The target is the flagellar protein FlgN from a Deltaproteobacteria bacterium: MQQLIGLLERKNLCFRSFNKLCQDFLDDIAKGEAGNLEVFQKRRKGLISVLEQLEFEVSNFLNGMVPDAEIPREVRTKVDLLLREKDSIVKSILDLDLQILAYIDRMKDETIQKLQSLQSGRRTVGAYRSPMDTVEAAEGTKILDHEA

The starting design is a 72-residue minibinder: MEDLEKKMEEFLKYADKIPGSSELAKIVKEAFEKVKKRKDTSPLAKSFLMDIIDLFIVLIKSELIDLKIRKL

The site lay along the target's helices, where hydrophobic residues such as F15, F18, L94 and L101 were flanked by polar ones such as K11, Q41, R44, K86 and D87. The binder met it mainly through helix 3, supported by helix 2 and the loop between them. All structures and binding outcomes here are predictions, with no measured affinities behind them. Substitutions were made in the binder, always on the best design so far, called the parent, and were carried forward only if they improved on it.

The first design combined S47H and E63Q in helix 3 and was, by the model, about as likely to bind as the parent. H47 gave up serine's hydrogen bond to the target's Q41, while Q63 removed a negative charge near the target's D87 but formed no firm contact.

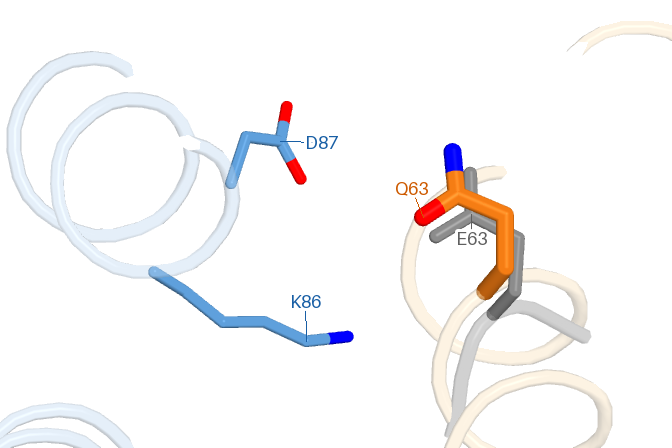
E63Q beside the target's K86 and D87, with the old side chain in gray, the new one in orange and target residues in blue. These views use one predicted model apiece and draw its polar contacts as dashes; the text follows the consensus of the predictions, so the two can differ.

A31W with D66Y left the predicted chance of binding unchanged. In helix 2, W31 reached the target's L94 and L98, although the binder's L24 and I27 lost those contacts. Y66 traded salt bridges with the target's K11 and K86 for packing against its L8.

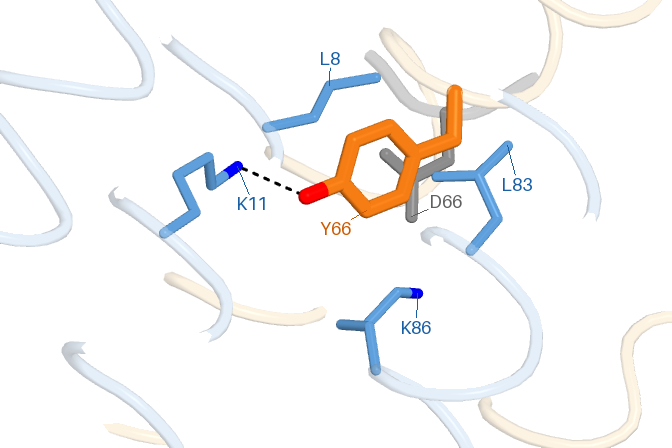
D66Y with the target's L8, K11, L83 and K86.

With D40N and F48Y, binding was predicted to be no more or less likely. Loop residue N40 largely let go of the target's K108. Y48 stayed against the target's F40, I100, L101 and I104 and added hydrogen bonds to R44 and D97, suggesting room for a hydroxyl there.

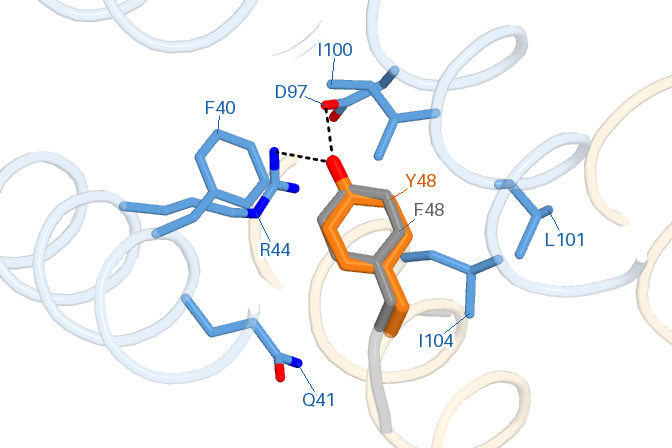
F48Y among the target's F40, R44, D97, I100, L101 and I104.

Near the C-terminus, I65S, I69L and L72F made little difference to the modelled likelihood of binding. S65 replaced packing with a hydrogen bond to the target's E55. L69 added contacts with the target's L83 and R76, and F72 kept leucine's partners.

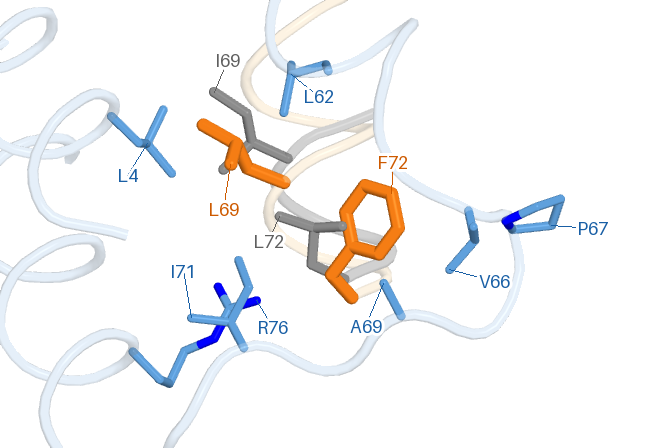
I69L and L72F near the target's L4, L62, I71 and R76.

A design with L44A, L49M and L55M also matched the parent in the model. A44 withdrew from the target's L37, and M49 remained marginal. M55 extended from the target's F18 to F15, I48, L51 and I93, so this hydrophobic pocket could evidently hold a longer side chain.

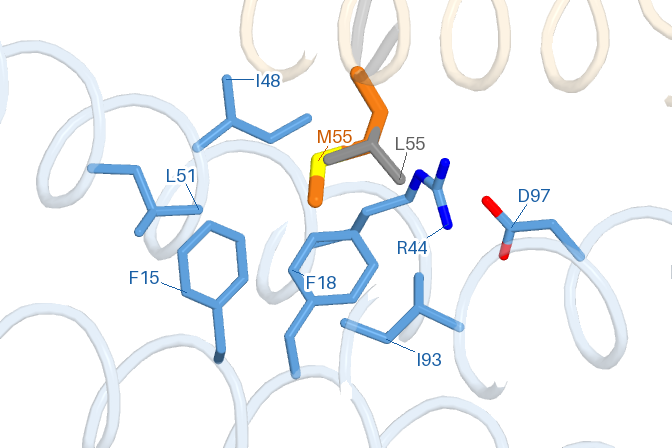
L55M among the target's F15, F18, I48, L51 and I93.

E23D and D51N gave a design predicted to be about equally likely to bind. Position 23 had no lasting target contact either way. N51 still lay against the target's R44 but lost aspartate's hydrogen bonds to it and Q41.

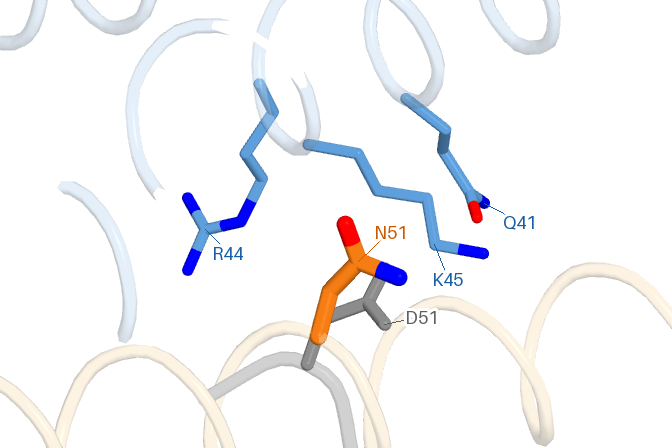
D51N beside the target's Q41, R44 and K45.

Pairing E63Q with L72K did not shift the binding prediction. Q63 again removed a like charge without gaining a partner. K72 kept leucine's contacts with the target's M65, I71 and R76 and added a backbone-to-backbone hydrogen bond with I71.

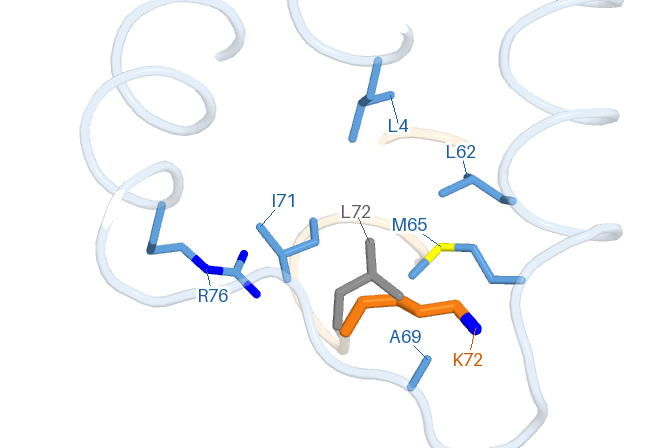
L72K near the target's M65, I71 and R76.

After I27L, D51N and L59I, binding remained about as likely by the model. L27 only grazed the target's L98, and N51 hydrogen-bonded to its R44. I59 kept the target's V90 but lost F15 and L94, with no evident cost to the combination.

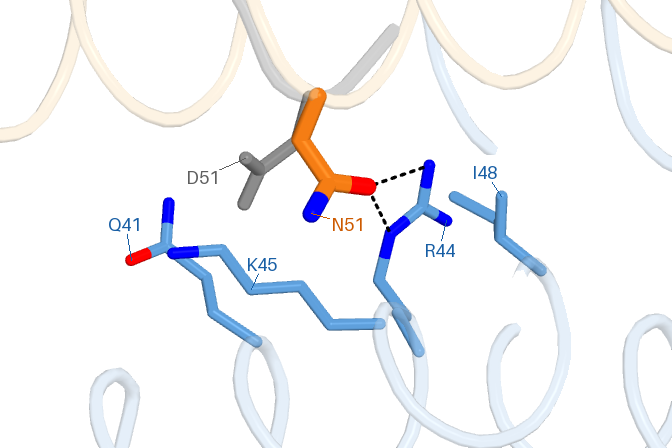
D51N with the target's Q41, R44, K45 and I48.

The helix 3 substitutions A45Q, D51Q and F56Y were likewise neutral for predicted binding. Q45 gained a hydrogen bond to the target's D105, and Q51 bonded to its R44 and the backbone of Q41. Y56 lost contact with the target's L94, perhaps offsetting the gain.

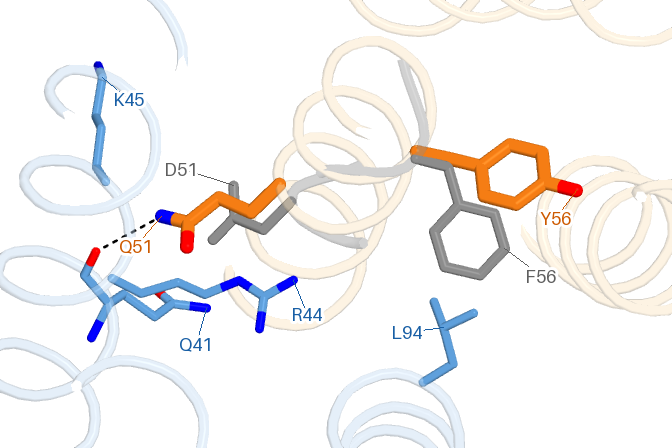
D51Q and F56Y with the target's Q41, R44, K45 and L94.

L59V with E63N made the design more likely to bind, by the model, and it became the parent. The smaller V59 kept the target's F15 and V90 while releasing L94. N63 replaced a repulsion from the target's D87 with a hydrogen bond to K86. Since Q63 had removed the same charge without benefit, the new bond or the valine may have mattered, but neither substitution was tested alone.

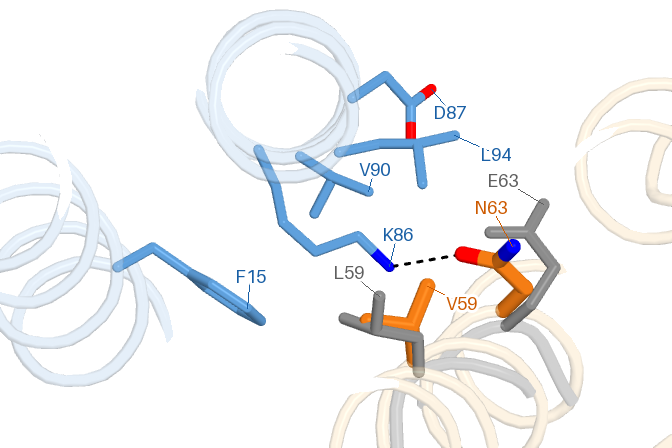
L59V and E63N with the target's F15, K86, D87, V90 and L94.

D40S and F48L left modelled binding about as likely as in this new parent. S40 lost the hydrogen bond to the target's K108, and L48 kept only I100 and L101 of the ring's partners. The contacts do not explain why these losses cost so little.

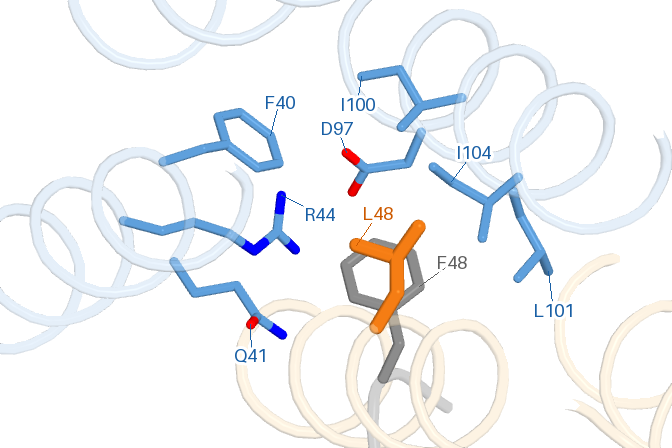
F48L among the target's F40, R44, D97, I100, L101 and I104.

For D54F with L55I, the predicted chance of binding held steady. F54 settled against the target's I48, while I55 touched the target's F18 and I48 just as leucine had, reaching no further into the pocket.

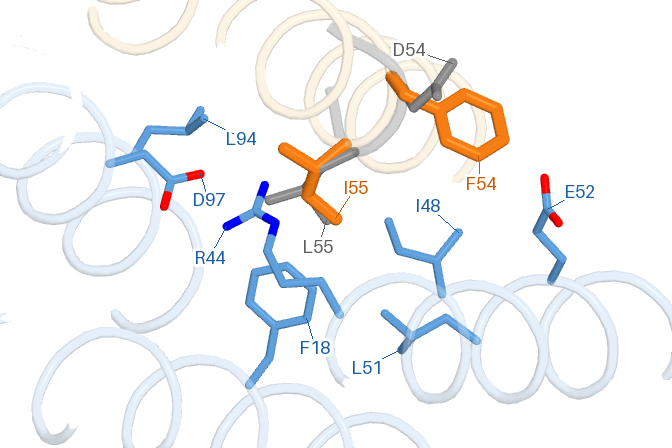
L55I and D54F near the target's F18, I48 and L51.

Combining D51N with L55F raised the modelled likelihood of binding, and both were carried forward. N51 hydrogen-bonded to the target's R44 and Q41 backbone, while the F55 ring added the target's F15, L51 and I93 to F18 and I48. Fuller packing is a plausible reason, as earlier D51N designs had brought no gain. However, M55 had reached the same residues in a neutral design, so the pairing may have mattered.

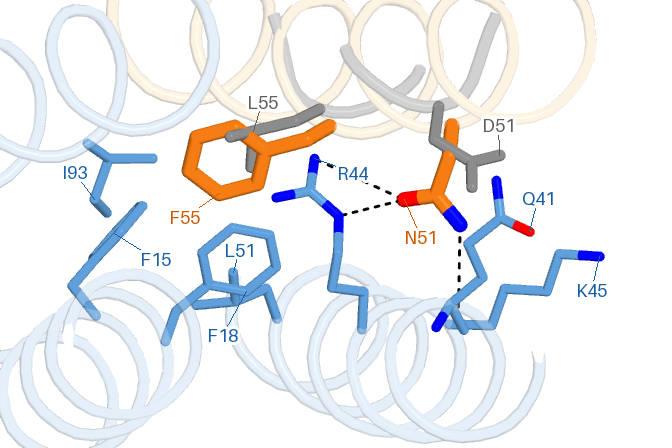
L55F and D51N with the target's F15, F18, Q41, R44, L51 and I93.

With F55M and I69T, the design was predicted to be about as likely to bind as its parent. M55 kept the pocket contacts except the target's I93, which the binder's F56 picked up. The small, polar T69 lost the target's L4 and L62 but retained L83.

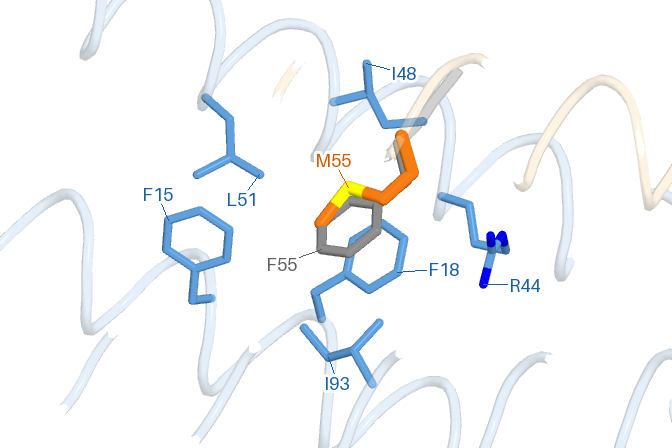
F55M among the target's F15, F18, I48, L51 and I93.

L24M, I27K and S62I produced a design more likely to bind according to the model, and it took over as parent. In helix 2, M24 kept the target's L94, and K27 its L94 and L98, presumably through lysine's hydrocarbon stem. I62 exchanged serine's hydrogen bonds to the target's K11, E55 and K86 for packing on K11, F15, L51 and E55. Extending the hydrophobic core may explain the gain, although S62I was not isolated.

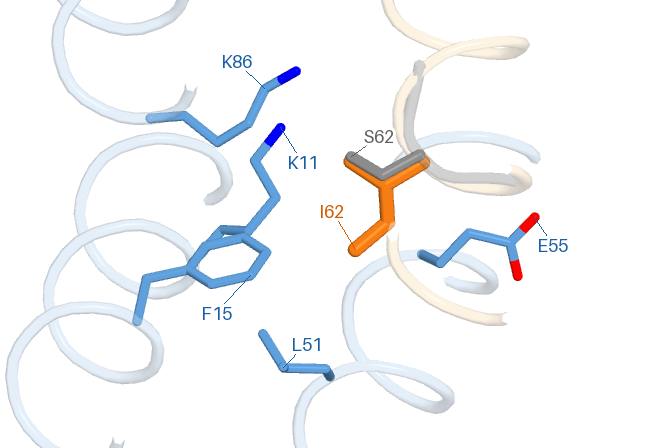
S62I with the target's K11, F15, L51, E55 and K86.

E5D with V28I had no appreciable effect on predicted binding. Position 5, in helix 1, stayed clear of the target. The extra carbon of I28 firmed up a marginal contact with the target's L94, which other binder residues already covered.

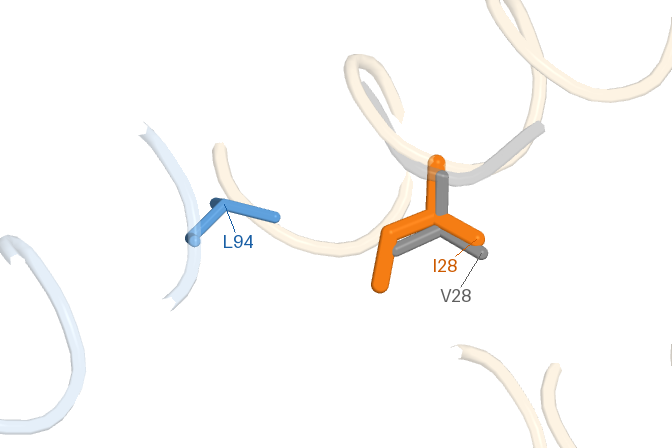
V28I beside the target's L94.

A31F and K68E made binding less likely, by the model, and were dropped. F31 gained packing on the target's L98 and L101, while position 68 only brushed the target's L62 with either charge. These contacts do not account for the decline, and because the larger W31 had been tolerated in an earlier parent, bulk alone is a doubtful explanation.

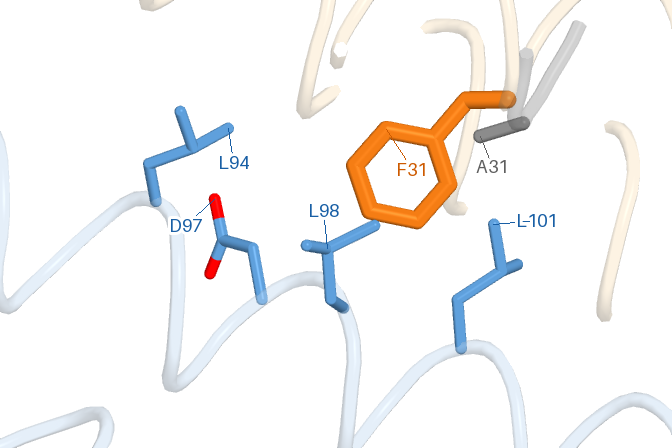
A31F near the target's L94, D97, L98 and L101.

K6L, V58A and I65V left the modelled prospect of binding where it was. L6 made no steady target contact, and A58 gave up packing on the target's L51 and E52. V65 kept the target's E55 and V58 and added S59.

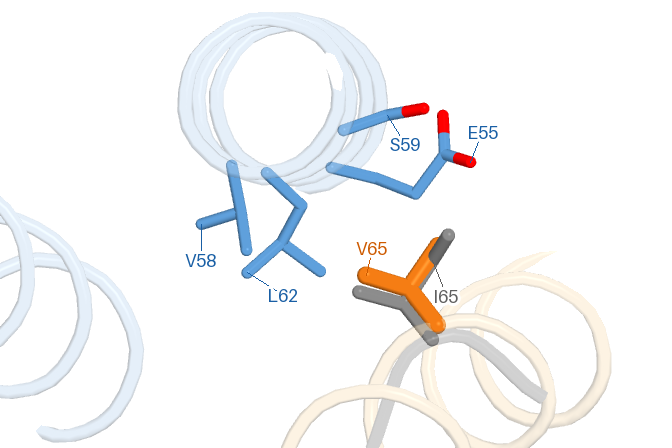
I65V with the target's E55, V58, S59 and L62.

The best design carried L24M, I27K, D51N, L55F, L59V, S62I and E63N. By the model, it was far more likely to bind than the start, and its interface was confidently predicted.

Its sequence is: MEDLEKKMEEFLKYADKIPGSSEMAKKVKEAFEKVKKRKDTSPLAKSFLMNIIDFFIVVIKINLIDLKIRKL

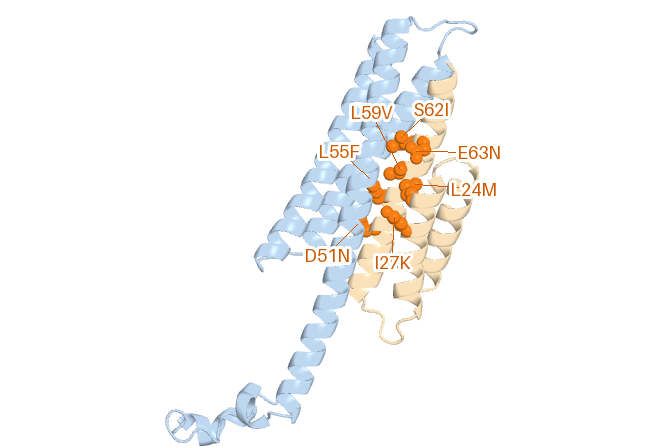
The final complex, with the target in pale blue, the binder in pale orange and side chains that differ from the start as orange spheres.

The predictions favor a hydrophobic stripe along the binder's helix 3. It uses a large side chain at 55 for the target's F15, F18, I48, L51 and I93, with valine at 59 and isoleucine at 62 closing around F15. The binder's F48 and I52 cover the region around the target's L101, though leucine was tolerated at 48. Binder positions 24, 27 and 56 supply nonpolar surface for the target's L94.

Along the edges, the favored design places neutral hydrogen-bonding side chains at 51, for the target's Q41 and R44, and at 63, for K86. It retains salt bridges from the binder's R38 to D105 and D109, D40 to K108, D66 to K11 and K86, and R70 to D87. The predictions argue against combining F31 with E68 and, more tentatively, against an acid at 63 beside the target's D87. Adding peripheral contacts seldom helped, and every predicted gain came from a combination that included a change at binder position 55, 59 or 62.